# Side-chain replacements in a nanobody directed at a PqqD family chaperone

A phenylalanine just past the end of a helix, with acidic residues nearby, marked the site examined here on an HPr-rel-A system PqqD family peptide chaperone from Sphingomonadales. The binder was a nanobody of 124 residues. All structures and outcomes were computed by a predictive model rather than measured, and real binding may differ.

Target sequence: MNGQSDRVAAAGEPVWHGPGAGRLRLEPLDTLTIAYDRTSGQTHLLAPPLPELLDLLAAGPATGAALVARMAEQFDLGDQDVPSLVAERLAELTAMGLVERR

Starting nanobody: EVQLLESGGGEVQPGGSLRLSCAASGFTLSLYFMSWYRQAPGKQREWVSTISADGSTYYAESVKGRFTISRDNAKNTLYLQMSSLRAEDTAVYYCAKGRSKGFPPKSESAYQYWGQGTLVTVKP

The two are predicted to dock like this:
């Protein structure tokens, strides 16, 4: 497996998966969302757009490009660099153990 | 379970007024973007007005100055005060709960729950 690392996006975009149905208990807290992960027992505080990305992934796995398109279609994101925003937030969710790339 | 129940529709003469209500249960209404949409017979559903969590209000150009969106947090209820009604305001009016607390909705797909609607008829 020889150049795979740099061709992942070119050969086929990575597909992101959220937590399975019922794994997270979500509770609002002002502008934040409290997420209790029943699998790990951890509690996370999620700022926008983290809850929004999880909601999109609850509808099914998606590529980063699809998530970018859905965020921009659904919401007024102002002057934000949506691809960079989505990439950075998916990295955050990965660090929390809430999403994975396959 | 989240529910949205619209009421207050009816028949009214041109130039008249009505107030629509949307009673919310299963969530705290004031934490989300909440909107009114309407659908006239044979037409696509169209956005009417939005109120954000911070209380900012937004209106479609066709209703500015005539309609006022508001809410009562103690009653968990959204309102649409309609005045100077015209025949073209005849429609089924729906309230809708936004998916996001952080970003303004831009399309219908940004709404998670919809009421069943209340009919407003402005007589010719």
């Amino acid at each position: 497996m020889n150049g795979q690392s740099d061709r992942v996006a070119a050969a086929g975009e990575p597909v992101w998966h959220g937590p399975g149905a019922g794994r997270l208990r979500l509770e609002p807290l002002d502008t934040l969302t409290i997420a209790y992960d029943r699998t790990s027992g951890q509690t996370h505080l999620l700022a926008p757009p983290l809850p929004e990305l999880l909601d999109l992934l609850a509808a099914g796995p998606a590529t980063g490009a699809a998530l970018v398109a859905r965020m921009a279609e659904q919401f007024d994101l102002g002057d934000q660099d949506v691809p960079s925003l989505v990439a950075e937030r998916l990295a955050e969710l990965t660090a929390m153990g809430l999403v994975e790339r396959r | 379970e989240v529910q949205l129940l619209e009421s207050g529709g009816g028949e009214v003469q041109p130039g008249g007024s009505l107030r629509l209500s949307c009673a919310a249960s299963g969530f705290t209404l004031s934490l989300y973007f909440m909107s009114w949409y309407r659908q006239a017979p044979g037409k696509q559903r169209e956005w009417v007005s939005t109120i954000s969590a911070d209380g900012s209000t937004y209106y479609a150009e066709s209703v500015k100055g005539r309609f006022t969106i508001s809410r009562d947090n103690a009653k968990n209820t959204l309102y649409l005060q309609m005045s100077s009604l015209r025949a073209e305001d005849t429609a089924v009016y729906y309230c809708a709960k936004g998916r996001s607390k952080g970003f303004p909705p831009k399309s219908e797909s940004a709404y998670q729950y919809w009421g069943q609607g209340t009919l407003v008829t402005v007589k010719p």

Residues are numbered sequentially along each chain, not by an antibody scheme. The starting nanobody met that phenylalanine, Phe75, and its surroundings through CDR3, its third antigen-binding loop.

## Round 1: S107N

Ser107 in CDR3 formed hydrogen bonds with both the backbone and the side chain of target Glu73. The prediction for S107N was a large loss in affinity, and the starting design was retained. The variant could not be placed reliably on the target. Asparagine is longer than serine and may have fitted the local hydrogen bonds poorly.

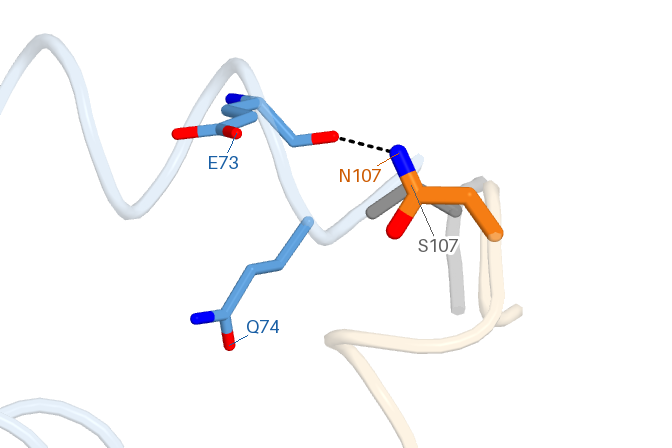
S107N beside target Glu73 and Gln74, with the old side chain in gray, the new one in orange and target residues in blue. Only one of the repeated predictions is pictured each time, with dashes for its possible hydrogen bonds; the discussion ignores those that don't recur across predictions.

## Round 2: S100Y, F103L and S109P

In CDR3, Ser100 hydrogen-bonded to target Glu52 and lay against Glu52 and Phe75, while Phe103 nestled among target Pro48, Pro49, Glu52, Phe75 and Leu77. Ser109 bonded to target Glu73 and touched Gln74. All told, the variant with S100Y, F103L and S109P was predicted to bind far more weakly and was dropped. No dependable complex emerged. Removing the serine hydroxyls or the aromatic ring could each have been responsible.

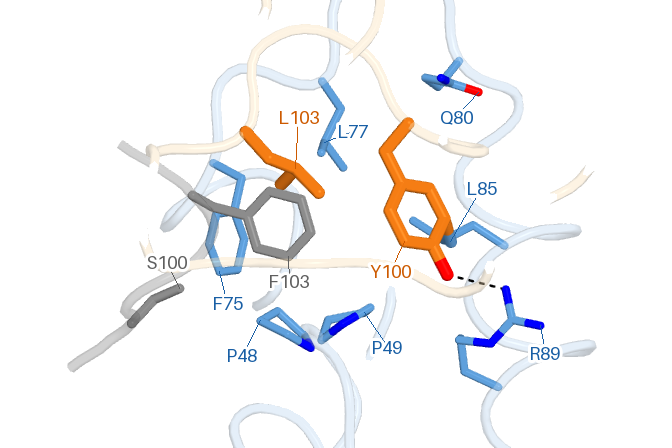
F103L and S100Y with target Pro48, Pro49, Phe75, Leu77 and nearby residues.

## Round 3: F103Y

F103Y added a hydroxyl to the binder ring that lay among target Pro48, Pro49, Glu52, Phe75 and Leu77. Carrying it, the nanobody was expected to bind better, and it became the best design so far. Tyr103 touched the same residues and showed no new hydrogen bond, so the contacts did not explain the gain. A ring with a polar tip may suit a hydrophobic patch bordered by polar groups.

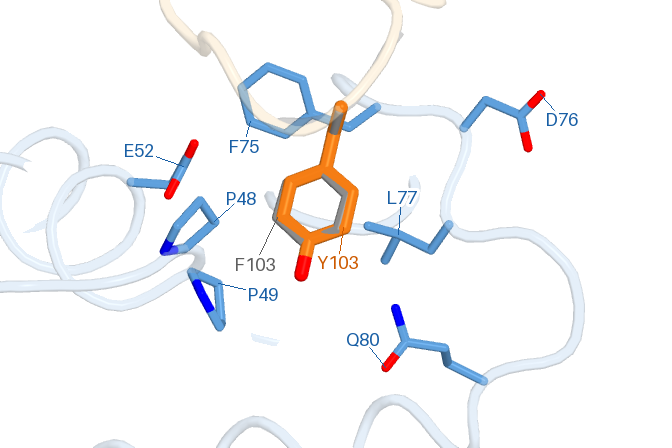
F103Y among target Pro48, Pro49, Glu52, Phe75, Asp76, Leu77 and Gln80.

## Round 4: S100K

S100K put lysine in place of the binder serine that bonded to target Glu52 and rested on Phe75. The computed verdict was a steep fall in affinity, and serine stayed. The model found no convincing binding arrangement. Although a positive charge might complement Glu52, the long side chain probably lacked room.

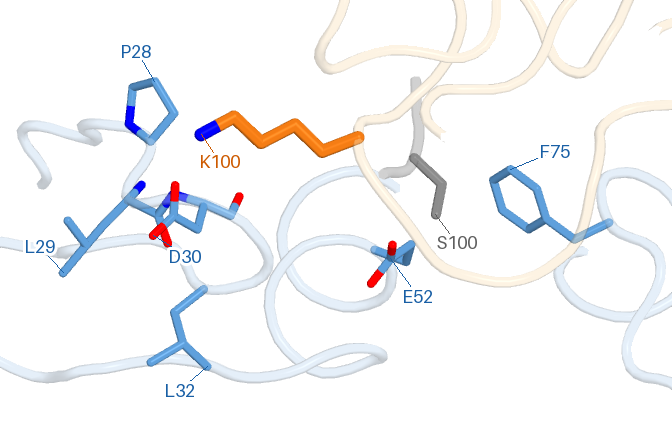
S100K laid onto the earlier design's pose, near target Pro28, Asp30, Leu32, Glu52 and Phe75.

## Round 5: S107N

S107N was tried again, now alongside Tyr103, with binder Ser107 still bonded to the backbone and side chain of target Glu73. Overall, this variant was predicted to bind more weakly than the best design so far and was set aside. Asn107 kept the backbone bond but lost the side-chain bond, and binder Ser109 also lost its bond to Glu73. The two serines may therefore have held that glutamate cooperatively.

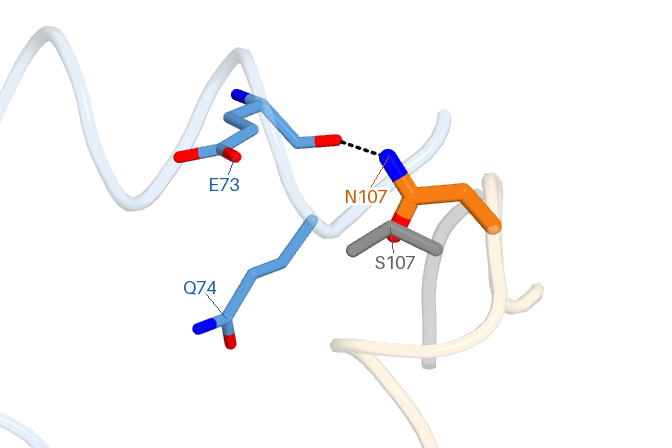
S107N beside target Glu73 and Gln74.

## Round 6: P104L, S107N and S109E

Binder Pro104 lay against target Asp76, their backbones joined by a hydrogen bond. Ser107 and Ser109 bonded to target Glu73, and Ser109 also touched Gln74. With P104L, S107N and S109E, the binder was expected to bind better than the best design so far, and all three were carried forward.

Leu104 preserved the proline's contacts, Asn107 only grazed Glu73 and Gln74, and Glu109 rested on Gln74 without bonding to Glu73. Binder Lys106 gained packing against Gln74 and Asp76. The loop may have settled differently, offsetting the lost hydrogen bonds, but no single replacement could be credited.

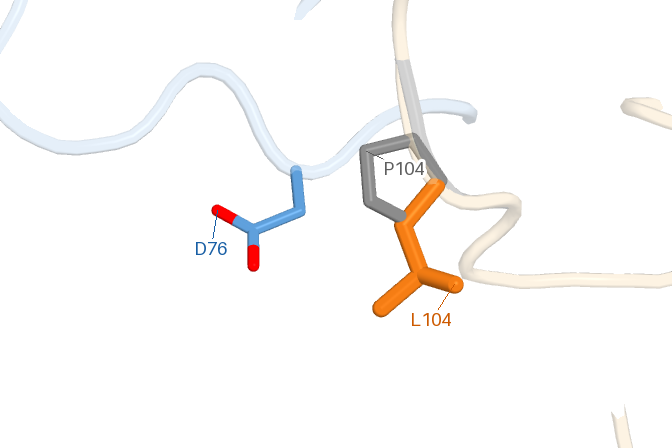
P104L beside target Asp76.

## Round 7: A53G

Ala53, in the binder's CDR2, made no persistent contact with the target. The prediction for A53G was a gain in affinity, and this variant became the best design so far. Gly53 had no lasting contact either, leaving the gain unexplained by the interface. An indirect effect of glycine's backbone freedom on loop shape was one possibility.

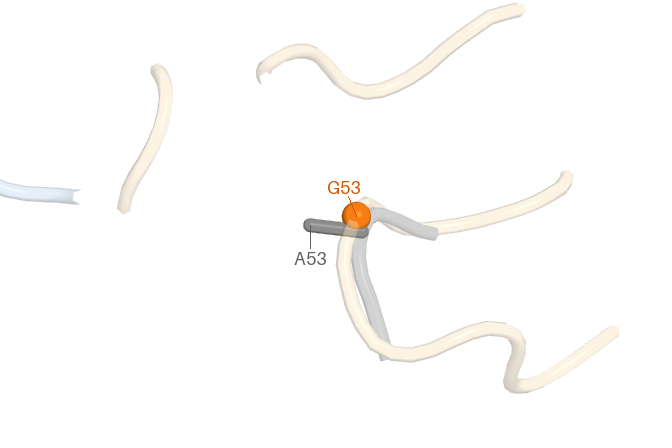
A53G, with no target residue close enough to be drawn.

## Round 8: L31V, R99Y and Y103R

Leu31 in CDR1 now lay against target Pro28 and Asp30. In CDR3, Arg99 formed a salt bridge with target Asp55, and Tyr103 occupied the patch around Pro48 and Phe75. Taken together, L31V, R99Y and Y103R weakened predicted binding greatly and were discarded. The variant had no trustworthy placement. Plausible causes included removing the salt bridge and putting a charge into a largely hydrophobic patch, though neither was tested alone.

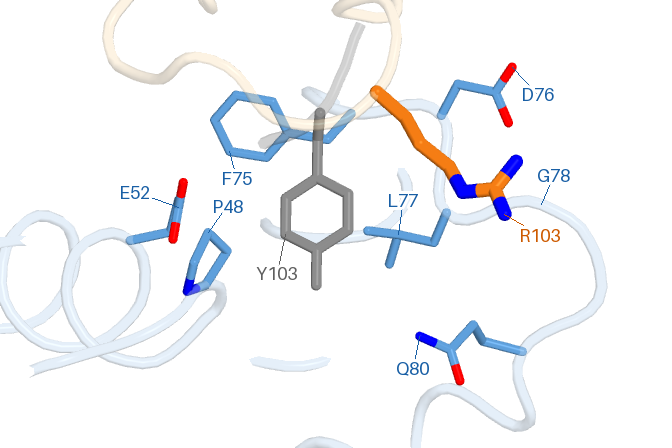
Y103R laid onto the earlier design's pose, near target Pro48, Glu52, Phe75, Asp76 and Leu77.

## Round 9: Y32V, G102I and L104Y

Tyr32 in CDR1 brushed target Pro28, Gly102 in CDR3 lightly met target Pro48 and Glu52, and Leu104 packed and bonded with target Asp76. Carrying Y32V, G102I and L104Y, the binder was modelled as binding far worse, and none was kept. Its position on the target was uncertain. Isoleucine may have crowded the space at the glycine, but the other replacements could equally have contributed.

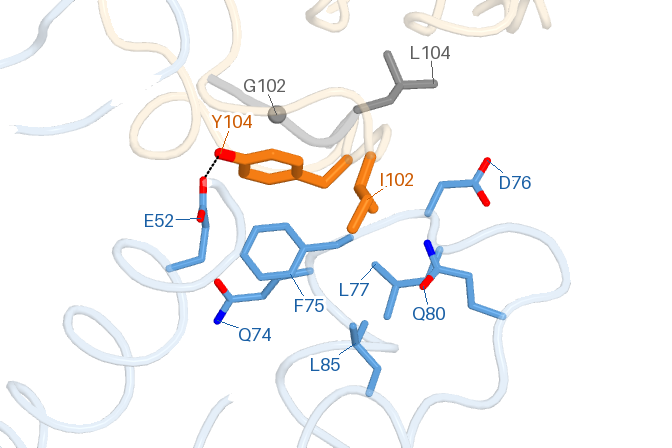
L104Y and G102I with target Glu52, Gln74, Phe75, Asp76, Leu77 and nearby residues.

## Round 10: L104I

L104I moved the branch point of the binder side chain that lay against target Asp76. The model pointed to a large loss in affinity, so leucine remained. Ile104 kept the backbone hydrogen bond but no longer packed against Asp76. Elsewhere, binder Leu31 lost contact with target Asp30, and binder Lys101 exchanged its bond to Thr33 for one to the Asp30 backbone. Branching next to the main chain probably shifted the loop.

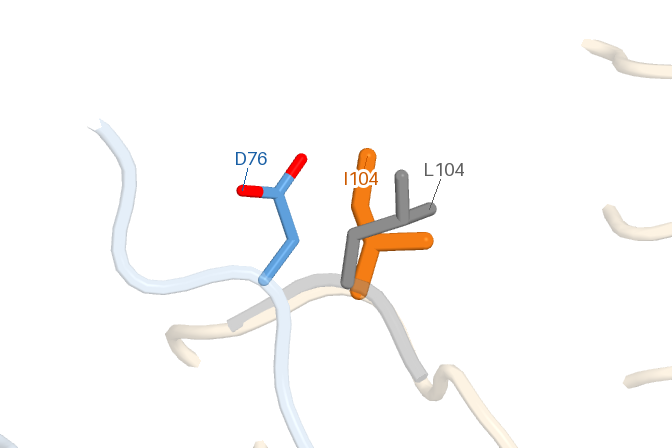
L104I beside target Asp76.

## Round 11: R99V, K106V and N107T

Binder Arg99 paired with target Asp55, while Lys106 bonded to the backbones of target Ala72 and Gln74 and lay along Gln74, Phe75 and Asp76. Asn107 by now bonded to the target's Glu73 backbone and touched Gln74. All told, the variant with R99V, K106V and N107T was predicted to bind much more weakly and was abandoned. No reliable complex was obtained. Removing two positive charges that faced an acidic surface was a likely cause.

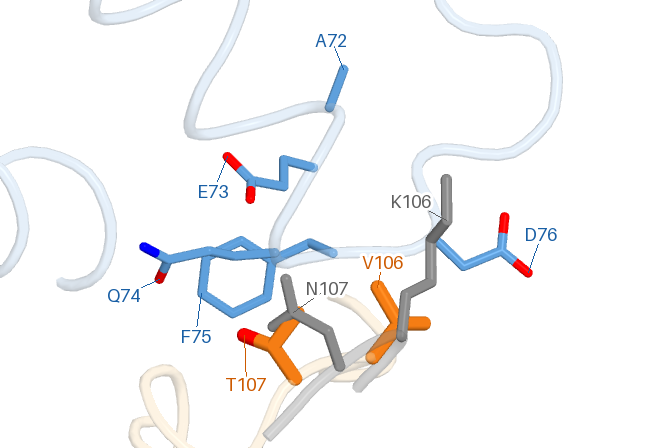
K106V and N107T along target Ala72, Glu73, Gln74, Phe75 and Asp76.

## Round 12: S100R

S100R replaced the binder serine that bonded to target Glu52 beside Phe75. With arginine there, the binder was expected to bind far worse than the best design so far, which was retained. The model could not settle on a placement. As with lysine, bulk apparently outweighed any attraction to the glutamate.

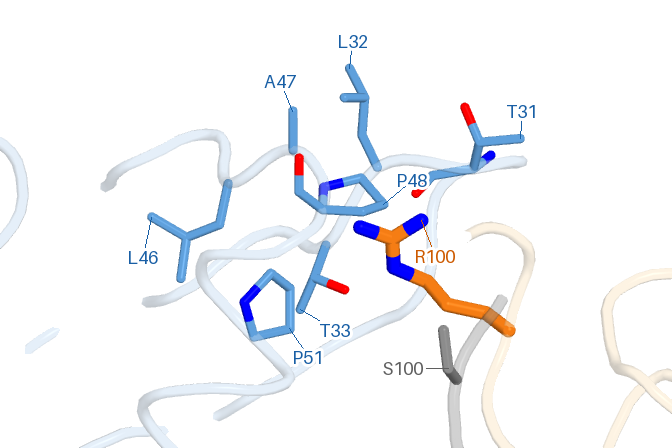
S100R laid onto the earlier design's pose, near target Thr31, Leu32, Thr33, Leu46 and Pro48.

## Round 13: A110V

Ala110 in CDR3 sat against target Gln74 and Phe75. The forecast for A110V was a sharp drop in affinity, and alanine was kept. No credible bound structure resulted. Valine offers more hydrophobic surface, but this spot probably had room for little beyond a methyl group.

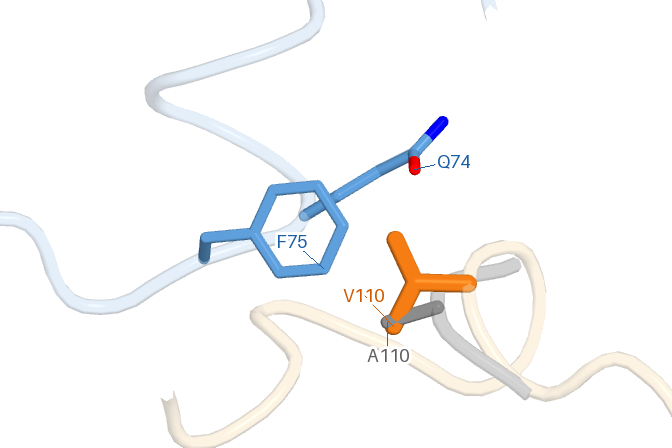
A110V laid onto the earlier design's pose, beside target Gln74 and Phe75.

## Round 14: N107S

N107S restored the original serine where binder Asn107 bonded to the target's Glu73 backbone and touched Gln74. On balance, predicted binding was about the same, and asparagine stayed. Ser107 kept the backbone bond, although both it and binder Lys106 lacked the packing against Gln74. It did not recover its early bond to the Glu73 side chain, suggesting that serine's former advantage had depended on its neighbours, perhaps Ser109.

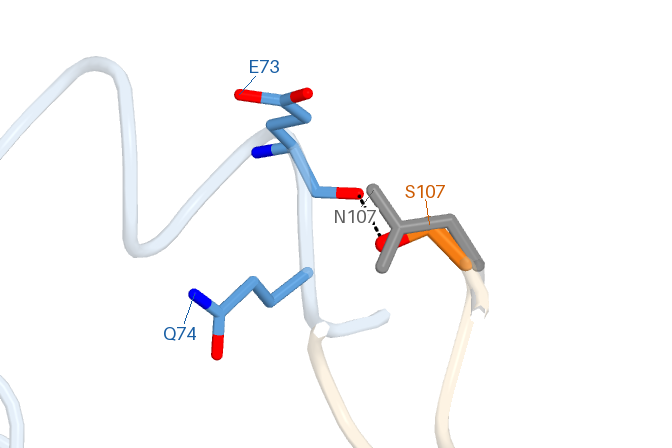
N107S beside target Glu73 and Gln74.

## Round 15: Y103F

Y103F removed the hydroxyl from the binder ring lying among target Pro48, Pro49, Glu52, Phe75 and Leu77. Carrying it, the nanobody was predicted to bind far worse, so tyrosine was retained. Phe103 touched the same residues, while binder Lys101 switched its bond from target Thr33 to the Asp30 backbone. The result agreed with round 3 in favoring the hydroxyl, although the ring's own contacts again offered no reason.

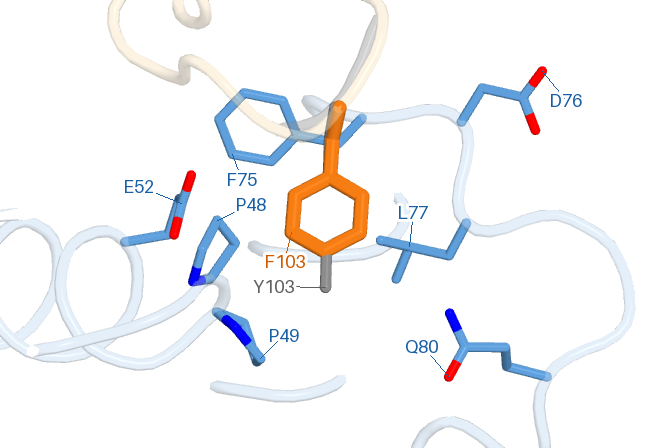
Y103F among target Pro48, Pro49, Glu52, Phe75, Asp76, Leu77 and Gln80.

## Round 16: N107T

N107T placed threonine where binder Asn107 met target Gln74 and bonded to the Glu73 backbone. The prediction was no real difference in affinity, and the replacement was not adopted. Thr107 lay against Glu73 without the hydrogen bond, which suggested that the bond was dispensable in this version of the loop.

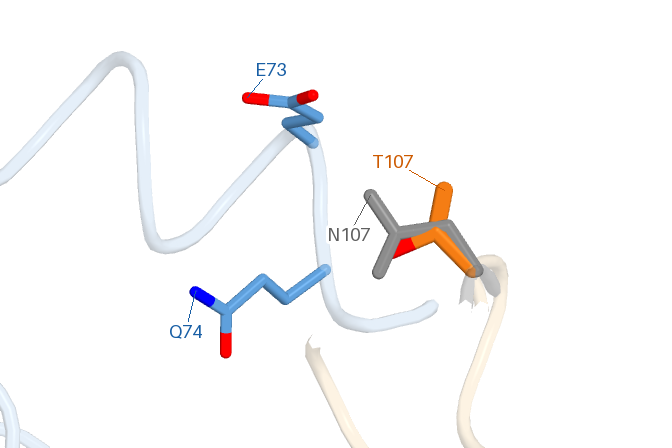
N107T beside target Glu73 and Gln74.

## The design with A53G, F103Y, P104L, S107N and S109E

The best design overall was the one reached in round 7. It was predicted to bind far better than the starting nanobody, with moderate confidence in the modelled interface.

Final nanobody: EVQLLESGGGEVQPGGSLRLSCAASGFTLSLYFMSWYRQAPGKQREWVSTISGDGSTYYAESVKGRFTISRDNAKNTLYLQMSSLRAEDTAVYYCAKGRSKGYLPKNEEAYQYWGQGTLVTVKP

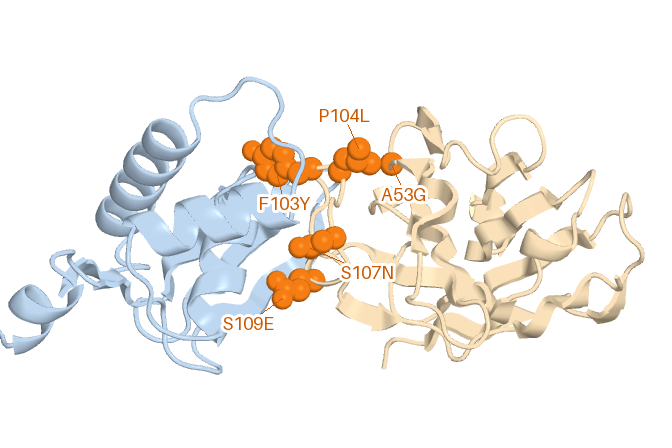
The whole final complex, with the target in pale blue, the binder in pale orange and side chains that differ from the start as orange spheres.

## What the predictions favored

The predictions favored a CDR3 fitted closely around target Phe75. At binder position 103, tyrosine outperformed phenylalanine in both direct comparisons. Small residues suited the other positions against that target ring, with Ser100 bonding to Glu52 and Ala110 lying beside Gln74. Leucine at 104 combined a backbone bond with packing on target Asp76.

Around this core, binder Arg99 paired with target Asp55, Lys106 followed the target backbone from Ala72 to Asp76, and Leu31 and Lys101 reached the target segment from Pro28 to Thr33. None of these four was replaced alone, so their individual importance remained an inference. Glycine was favored at binder position 53 despite making no steady contact. Position 107 accepted asparagine, serine or threonine in the final loop, although serine had done better than asparagine in the earlier one.

The predictions argued against long side chains at binder position 100, even with a complementary charge, and against isoleucine at 104, valine at 110 and loss of the Tyr103 hydroxyl. Less directly, they discouraged removing the positive charges that faced this acidic site.